Mutating an antibody Fv against the phosphocarrier protein HPr

Our target was the phosphocarrier protein HPr from Fusibacter: MEKNLILTAEAGFHARPASIFAKKAMEYSGDVTITFEGKEINGKSVMSILTLGAVCDSAITIKVVGEEEALMMDQLVEIVETMK

The starting Fv, with its heavy (H:) and light (L:) chains each numbered sequentially, was: VH: DVQLQESGPSLVKPSQTLSLTCSVTGDSIGNKPWSWIRKFPGNRLEYMGFVLGEELEFYNPSLKSRISITRDTSKNQYYLDLNSVTTEDTATYYCANLLPSYWGQGTLVTVSA VL: DIVLTQSPATLSVTPGNSVSLSCRASQSVISDLHWYQQKSHESPRLLIKYADELVSGIPSRFSGSGSGTDFTLSINSVETEDFGMYFCQQSFQDLLTFGGGTKLEIK

A model of the two together, with the target as the first chain:
Amino acid sequence: MEKNLILTAEAGFHARPASIFAKKAMEYSGDVTITFEGKEINGKSVMSILTLGAVCDSAITIKVVGEEEALMMDQLVEIVETMK
Amino acid sequence: DVQLQESGPSLVKPSQTLSLTCSVTGDSIGNKPWSWIRKFPGNRLEYMGFVLGEELEFYNPSLKSRISITRDTSKNQYYLDLNSVTTEDTATYYCANLLPSYWGQGTLVTVSA
Amino acid sequence: DIVLTQSPATLSVTPGNSVSLSCRASQSVISDLHWYQQKSHESPRLLIKYADELVSGIPSRFSGSGSGTDFTLSINSVETEDFGMYFCQQSFQDLLTFGGGTKLEIK
């Protein structure tokens, strides 16, 4: 399943939220990917998230594929929507 | 322009700690991933790890018990400590900010009795 | 670990001819595969990011293609300044890995 989000954090997808996101995604046995400006990266990698270059007001797409993907998506979306 | 420069000893004895400094100019080291990479004789590159912020680091599992990467934001520097070195740790060590690609010039460290 | 296998190990070419360098990943890296050039006594230089994005300032004779596990760096009309080592590197996982390199040398 896929979900489109807008980053509202002033610093974009920066160090702390990237680490929280990746750590949560690492608990999932399926695939987690993020797309920004046509670049698709591994959502379980802190380095990949940070090098994506998504800043405040960036549009990103989260893709989750696997068992109970809706539950994982809800958790990841909450991280993105509550990051500061 | 961002510039990185490695500094530290060029010769270290076995069983000692290899300690290197990367000085960064042209950007704040803030909450960005700053890496150490080494190139062995024979052109093999090995990623050692990164530091991102306080308590936010990643280390290559093959080095996990021996490696520490730390930073000092007031000096705009980050550091490599590699404990209990052997001759197999002889390499050229690079500090780098991966993607965008900024690399230091590299420093050769020889581990020899 | 994601293993990147580069082939050939050495590629001899006459300037003006075109070449392709191969990088194969042991598992899918999607498009998180980057290409570097390293000349003697220099640090690595990023040429291509995310499989096919030419880095600003790199000559347009360089191009990249591929996704998943099979990737290619192409050099159209090789120039004498292009000789050196070429490495692929994946950033799909936090444990970044590099290929063993391809040496591009004058024939």
């Amino acid at each position: 399943m896929e979900k489109n989000l807008i980053l509202t954090a002033e610093a974009g997808f920066h160090a702390r939220p990237a680490s929280i996101f990746a750590k949560k995604a690492m608990e999932y046995s399926g695939d987690v990917t993020i797309t920004f400006e046509g670049k698709e990266i591994n959502g379980k990698s802190v380095m990949s998230i940070l090098t994506l270059g998504a800043v405040c007001d960036s549009a990103i797409t989260i893709k989750v594929v696997g068992e109970e993907e809706a539950l994982m998506m809800d958790q990841l979306v909450e991280i993105v929507e509550t990051m500061k | 322009d961002v510039q990185l420069q490695e500094s530290g000893p060029s010769l270290v004895k076995p069983s000692q700690t290899l300690s290197l400094t990367c000085s960064v100019t042209g950007d704040s080291i803030g909450n960005k991933p700053w890496s150490w990479i080494r190139k062995f004789p024979g052109n093999r590159l090995e990623y050692m790890g990164f530091v991102l912020g306080e308590e936010l680091e990643f280390y290559n599992p093959s080095l996990k018990s021996r490696i520490s990467i730390t930073r000092d934001t007031s000096k705009n520097q980050y550091y490599l400590d590699l404990n209990s070195v052997t001759t197999e740790d002889t390499a050229t060590y690079y500090c780098a900010n991966l993607l965008p690609s900024y690399w230091g010039q590299g420093t050769l460290v020889t581990v020899s009795a | 670990d994601i293993v990147l296998t580069q082939s050939p190990a050495t590629l001899s070419v006459t300037p003006g001819n075109s070449v392709s360098l191969s990088c194969r990943a042991s598992q899918s890296v999607i498009s998180d595969l980057h290409w570097y050039q390293q000349k003697s006594h220099e640090s690595p230089r990023l040429l291509i990011k995310y499989a096919d994005e030419l880095v600003s300032g790199i000559p347009s004779r360089f191009s990249g293609s591929g996704s998943g596990t099979d990737f290619t760096l192409s050099i159209n009309s090789v120039e004498t300044e292009d000789f050196g080592m070429y490495f692929c590197q994946q950033s799909f996982q936090d444990l970044l890995t590099f290929g063993g390199g391809t040496k591009l040398e004058i024939k």

All structures and binding effects here came from model predictions, so experiments might tell a different story.

The first design made L:S31T+L:D32L in CDR-L1. L:S31 had no steady contact with the target, while L:D32 rested against the target's I41. The pair was predicted to bind better and became the parent sequence. The threonine grazed E40, the leucine stayed on I41, and L:I30 reached I41 too, although L:E53 lost its salt bridge to the target's K39. Removing a charge from beside a hydrophobic side chain may have helped, but neither mutation was tested alone.

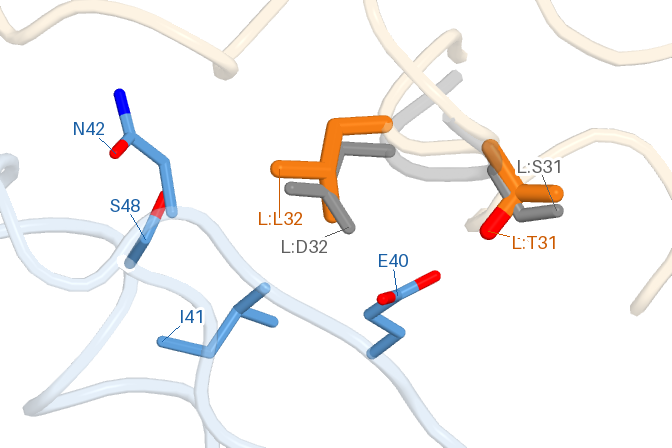
L:S31T+L:D32L near the target's E40 and I41, with old side chains gray, new ones orange and target residues blue. Here and below, any dashes link polar atoms that lie close in one sampled model; the text goes by what most predictions agree on, which may be fewer bonds.

Next came L:S91N+L:F92Y+L:L96P in CDR-L3. L:S91 and L:F92 had made backbone hydrogen bonds to the target's S48 and N42, respectively, and L:L96 had no regular partner. Predicted binding was far worse. The asparagine bonded to T51 instead of S48, the tyrosine held N42, and the proline met M47, which H:P33 lost. Proline may have distorted the loop, though all three mutations were suspects.

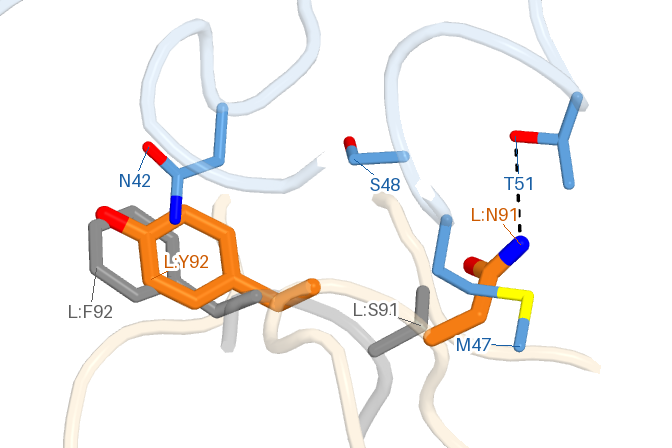
L:S91N+L:F92Y beside the target's N42, M47, S48 and T51.

H:P33L+L:L32S changed a CDR-H1 proline lying on the target's M47 and L50, along with the recently introduced leucine on I41. This design was predicted to bind better, and both mutations entered the parent sequence. H:L33 kept both partners, H:L98 gained contact with the same two, and H:L56 reached V46, while L:S32 only brushed I41. Leucine plausibly fitted the hydrophobic helix face better than proline, and close packing from L:32 appeared dispensable.

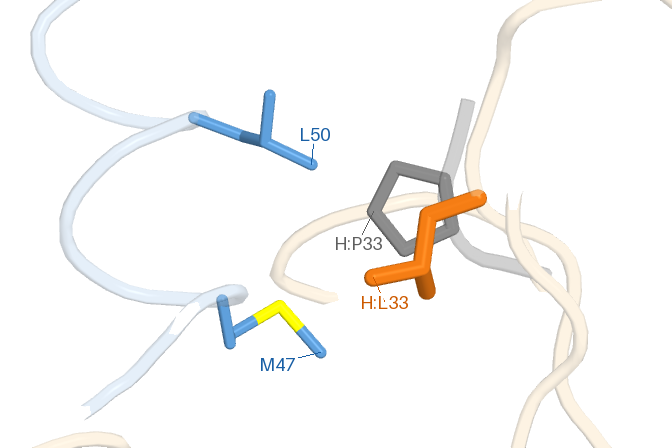
H:P33L against the target's M47 and L50.

L:S91N+L:F92Y then returned with L:L96 left intact. The old residues again had backbone bonds to the target's S48 and N42. Predicted binding was about the same, so the parent sequence stood. Both bonds survived, the asparagine leaned on M47, and the tyrosine's backbone also reached S48. That pointed toward L:L96P as the earlier problem, although the parent sequence had changed in between.

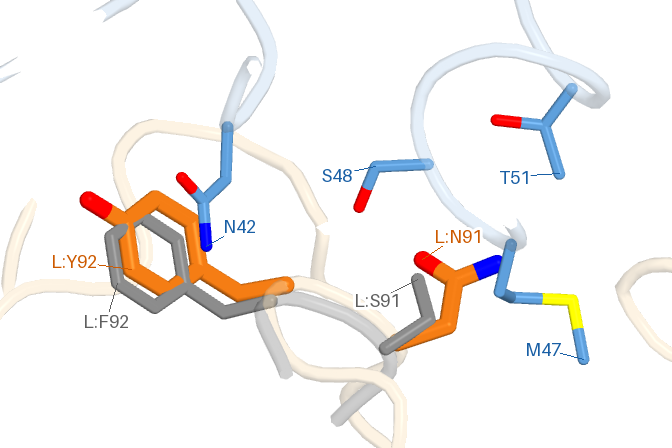
L:S91N+L:F92Y with target residues N42, M47, S48 and T51.

In H:L99W+L:S91H, two rings replaced a CDR-H3 leucine that skimmed the target's M47 and T51 and the serine whose backbone bonded to S48. The design was predicted to bind worse. Yet the tryptophan lay against T51, and the histidine touched M47 and S48 and bonded to T51. H:L98 lost M47, so the added bulk may have displaced existing packing.

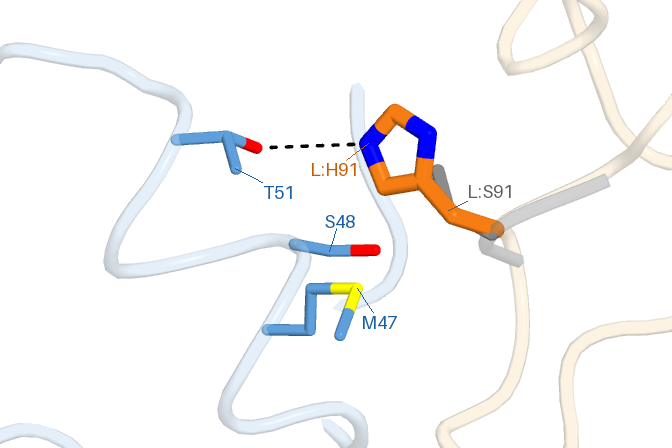
L:S91H next to the target's M47, S48 and T51.

H:L98F+L:Q93T altered the CDR-H3 leucine spanning the target's M47, L50 and T51, plus a CDR-L3 glutamine just within reach of S45. Binding came out worse in the prediction. The phenylalanine kept M47 and T51, but both it and H:L52 lost L50, while the threonine remained peripheral. A flat ring probably followed this surface less well than a branched chain.

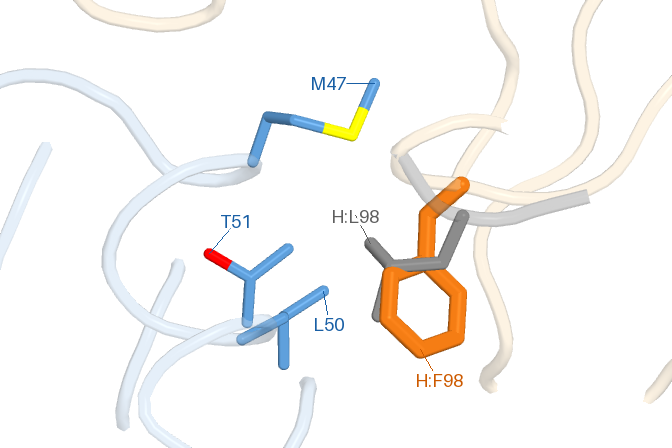
H:L98F over the target's M47, L50 and T51.

The next pair was H:N31S+L:L96R. H:N31 in CDR-H1 had grazed the target's A15, and L:L96 by now sat against M47. This combination was predicted to bind far worse. The serine had no steady contact, the arginine stayed on M47, and L:Y50 lost its packing against T51. Although H:Y47 and H:F50 also closed on M47, burying a positive charge beside that methionine was probably costly.

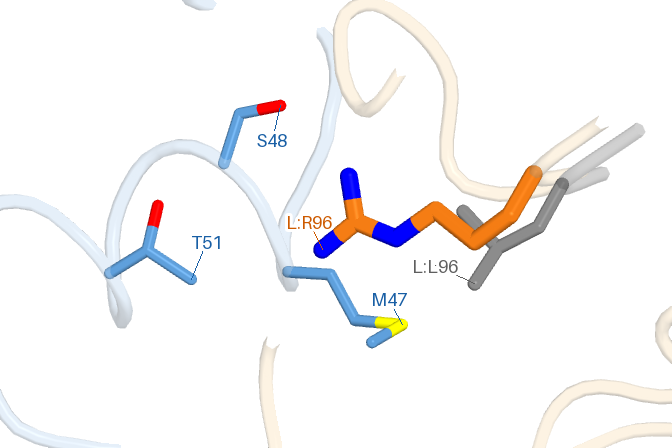
L:L96R near the target's M47, S48 and T51.

H:L33I+L:I30F exchanged the leucine on the target's M47 and L50 for its isomer, and the CDR-L1 isoleucine on E40 for an aromatic residue. The prediction was for worse binding. H:I33 kept the same partners, L:F30 added T33, and H:F50 gained M47, whereas L:Y50 no longer rested on T51. These contacts did not clearly explain the decline.

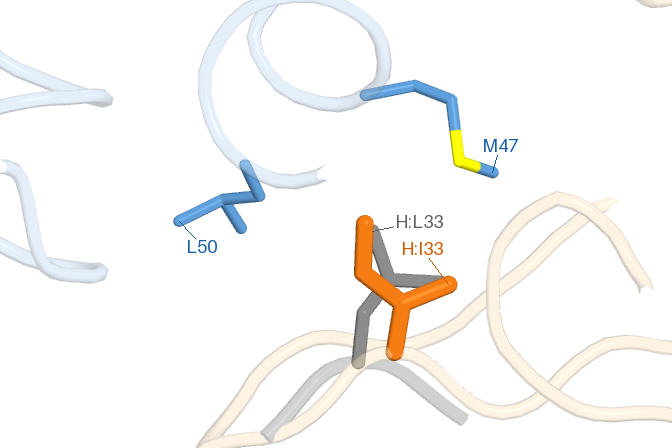
H:L33I facing the target's M47 and L50.

Then came H:N31D+L:A51I+L:S91N. H:N31 had lightly touched the target's A15, L:A51 in CDR-L2 had no steady contact, and L:S91 had its backbone bond to S48. Predicted to bind better, this triple became the parent sequence. H:D31 remained marginal and L:I51 found no partner, but L:N91 kept the S48 bond, met M47 and hydrogen-bonded to T51. Elsewhere, L:T31 bonded to the E40 backbone and H:F50 reached V46, while L:Y50 lost a bond to T51 and H:L98 lost M47. An amide would suit the hydroxyl of T51, but L:S91N had brought no gain alongside L:F92Y, so its companions may have mattered.

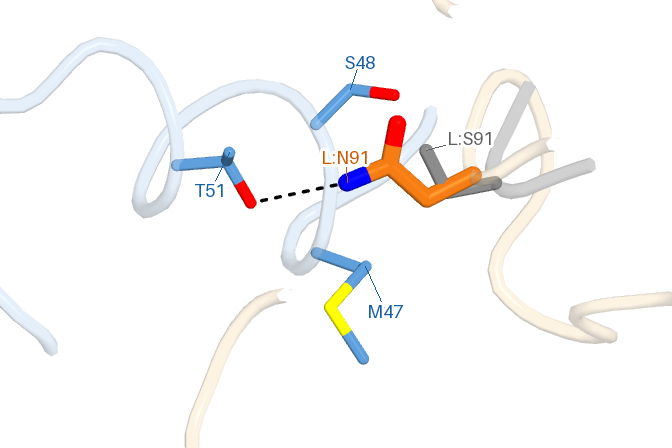
L:S91N among the target's M47, S48 and T51.

H:L52Q+L:T31L replaced the CDR-H2 leucine covering the target's A15, V46 and L50, and the threonine bonded to the E40 backbone. Modelled binding was far worse. The glutamine retained only A15, L:L31 traded the hydrogen bond for contact with K39, and L:N91 lost its bond to T51. Each swap seemed mismatched, putting a polar group on a hydrophobic patch or removing a hydroxyl from a polar site.

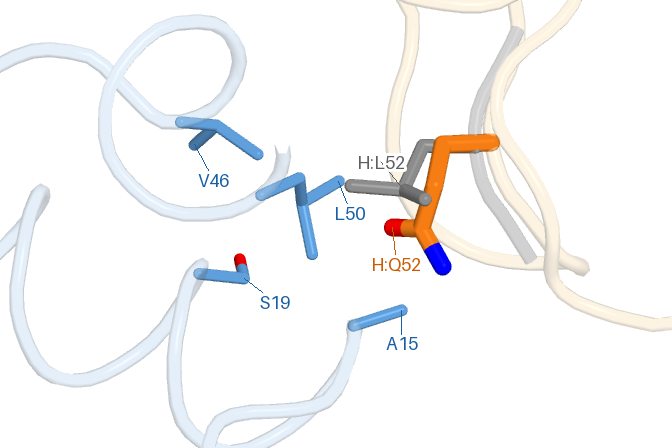
H:L52Q beside the target's A15, S19, V46 and L50.

With L:Y50F+L:L96I, the changes fell on a CDR-L2 tyrosine and the leucine against the target's M47. The tyrosine had lain on K39 and T51 and bonded to the backbones of T51 and L52 in the target. This design was predicted to bind worse. The phenylalanine kept the packing and added I41, and the isoleucine still met M47. The backbone bonds disappeared with the hydroxyl, which was the likeliest cost.

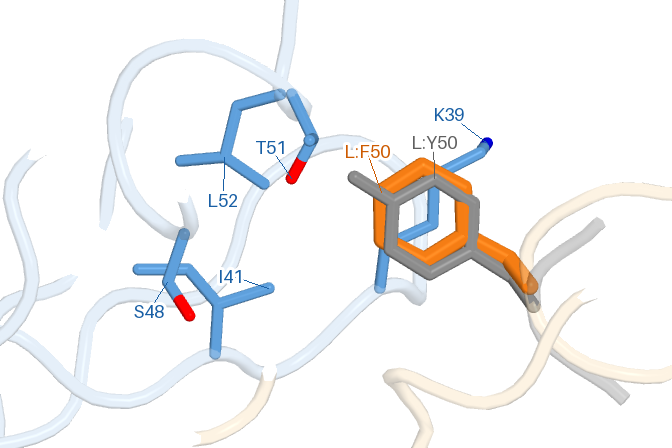
L:Y50F with the target's K39, I41, T51 and L52.

L:N91T+L:D94M returned to CDR-L3. L:N91 had bonded to the target's S48 and T51, and L:D94 to S45 and the backbones of V46 and M47. Here the computed binding was worse. The threonine kept S48 but lost the T51 bond, and the methionine lay on S45 and V46 without hydrogen bonding. Aspartate suits the exposed backbone NH groups at the start of a helix, and hydrophobic contact probably could not replace that interaction.

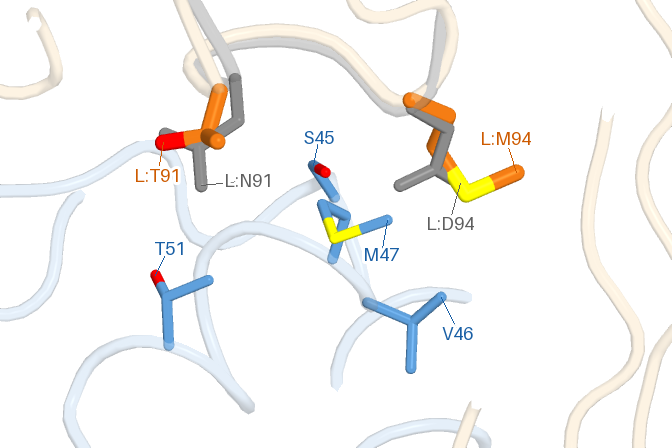
L:N91T+L:D94M along the target's S45, V46, M47 and T51.

L:S32F+L:D52L involved the serine loosely adjoining the target's E40, I41 and S48, and a CDR-L2 aspartate with no steady contact. The result was predicted to bind far worse. The phenylalanine pressed against E40 and I41, but L:T31 lost its E40 bond, L:Y50 lost K39, and H:L99 lost T51. The ring may have wedged its neighbors away from the target.

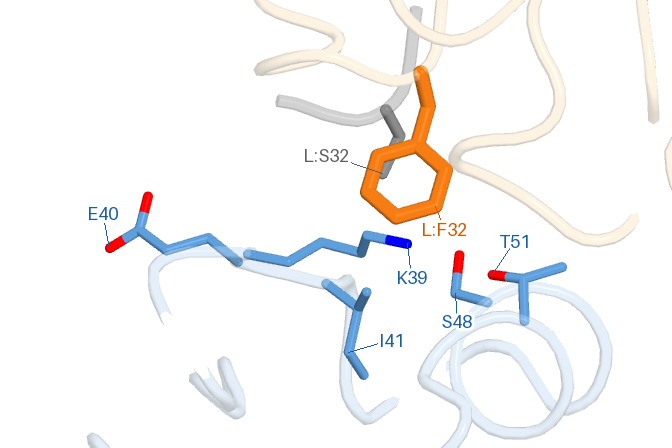
L:S32F near the target's K39, E40, I41 and S48.

In L:I30N+L:Y50S+L:F92Y, the outgoing isoleucine had touched the target's E40, the tyrosine K39, T51 and L52, and the phenylalanine N42 and S48. Predicted binding hardly moved, and the parent sequence was kept. L:N30 and L:Y92 preserved their positions' contacts, while L:S50 merely grazed K39. The K39 salt bridge and the bond from L:N91 to T51 also went. A new backbone-to-backbone bond between L:T31 and E40 may have compensated, but the contacts did not fully explain this tolerance. Evidently L:Y50 was not essential in every setting.

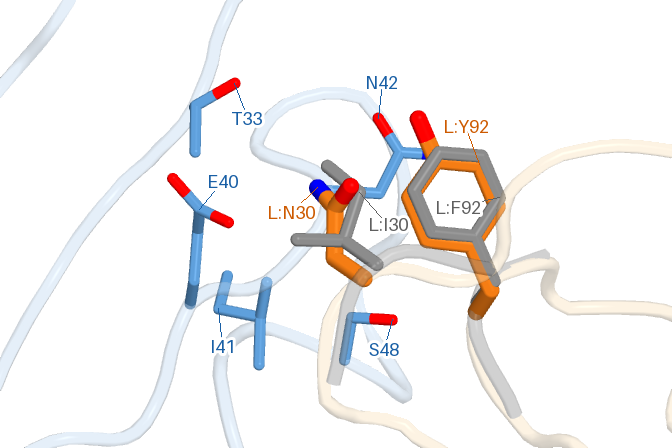
L:I30N+L:F92Y beside the target's T33, E40, N42 and S48.

H:S35Y+L:S32F put rings in place of two serines, one in CDR-H1 that just reached the target's M47 and one skirting E40, I41 and S48. The design was predicted to bind far worse. It could not be placed reliably on the target, so there were no new contacts to interpret. Crowding seemed plausible, since both designs containing L:S32F had fared badly.

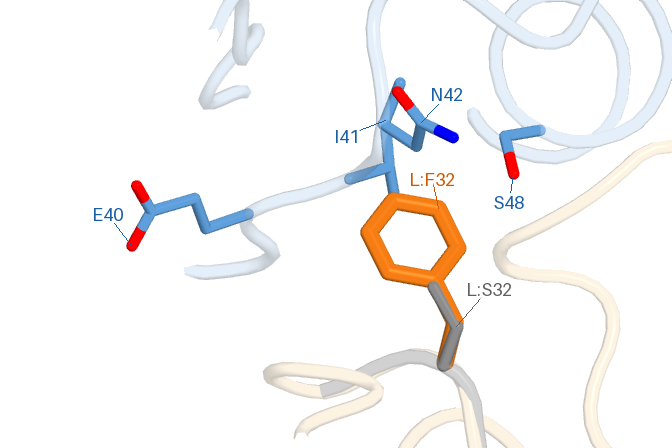
L:S32F laid onto the earlier design's pose, near the target's E40, I41, N42 and S48.

H:L33Q+L:S32A changed the leucine on the target's M47 and L50, together with that same light-chain serine. Binding was far worse by prediction. The glutamine still reached both residues and the alanine only brushed E40, while H:F50 lost V46, H:L99 lost T51, and the K39 salt bridge broke. An amide probably sat poorly on the hydrophobic patch, though losing the serine hydroxyl could have contributed.

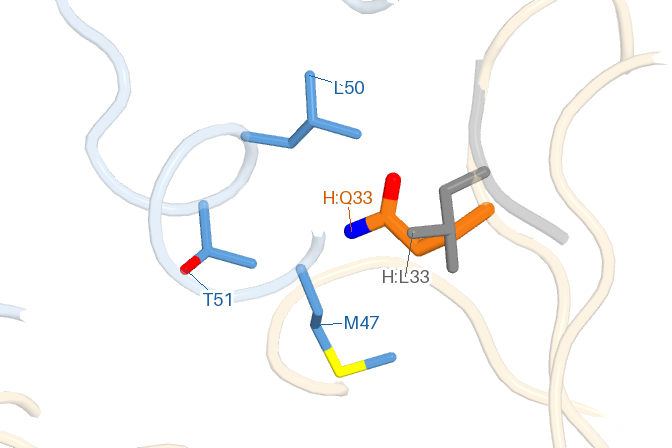
H:L33Q against the target's M47, L50 and T51.

H:S35Q+H:L52I revisited the serine at the edge of the target's M47 and the leucine across A15, V46 and L50. This pair was predicted to bind about as well as the parent sequence and was not carried forward. Both new residues touched the old partners only lightly. Staying hydrophobic at H:52 may have made looser packing tolerable.

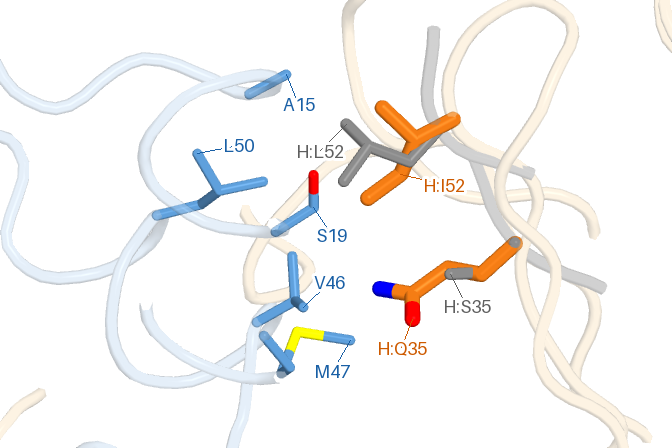
H:S35Q+H:L52I around the target's A15, V46, M47 and L50.

H:L98Y+L:D94F replaced the leucine on the target's L50 and T51 and the aspartate bonded to S45, V46 and M47. Far worse binding was predicted, and no trustworthy bound arrangement emerged. With no contacts to read, we could only infer that a ring at H:98, the loss of the aspartate's bonds, or both were responsible, in line with earlier changes at those positions.

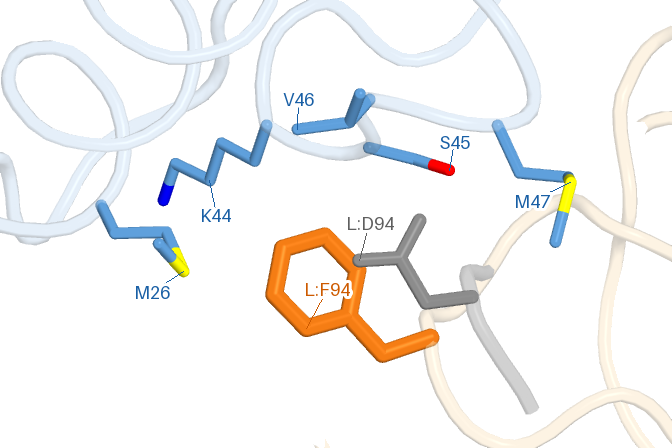
L:D94F near the target's K44, S45, V46 and M47.

The best design overall therefore carried H:N31D+H:P33L+L:S31T+L:D32S+L:A51I+L:S91N. It was predicted to bind far better than the starting Fv, with a confidently modelled interface, and its sequence was: VH: DVQLQESGPSLVKPSQTLSLTCSVTGDSIGDKLWSWIRKFPGNRLEYMGFVLGEELEFYNPSLKSRISITRDTSKNQYYLDLNSVTTEDTATYYCANLLPSYWGQGTLVTVSA VL: DIVLTQSPATLSVTPGNSVSLSCRASQSVITSLHWYQQKSHESPRLLIKYIDELVSGIPSRFSGSGSGTDFTLSINSVETEDFGMYFCQQNFQDLLTFGGGTKLEIK

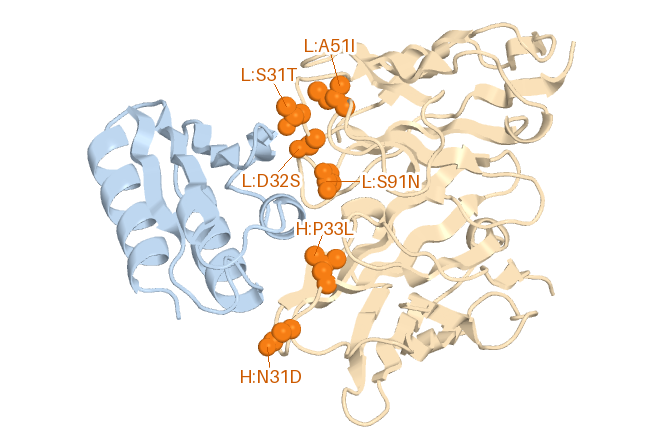
The whole final complex, with the target pale blue, the binder pale orange and side chains that differ from the start as orange spheres.

So what did this target want from a binder? The predictions favored hydrophobic cover over its A15, V46, M47, L50 and T51. Leucines at H:33, H:52, H:56, H:98, H:99 and L:96 supplied most of it, helped by H:F50, and isoleucine appeared acceptable at H:52.

Around that patch, they favored well-placed polar groups: aspartate at L:94 for the target's S45 and the start of its helix, asparagine at L:91 for T51, and threonine at L:31 for the E40 backbone. The backbones of L:91 and L:92 held S48 and N42, with either phenylalanine or tyrosine serving at L:92. L:Y50 and the salt bridge from L:E53 to K39 completed the rim, although one design lost both without a net predicted penalty.

Because mutations always came in groups, the cautions remained inferences. The predictions favored keeping a small serine at L:32 and avoiding rings there or at H:35, H:98 and H:99. They also went against glutamine at H:33 or H:52, arginine or proline at L:96, and hydrophobic replacements for L:D94. Matching the size and polarity of each site appeared to matter more than adding contacts.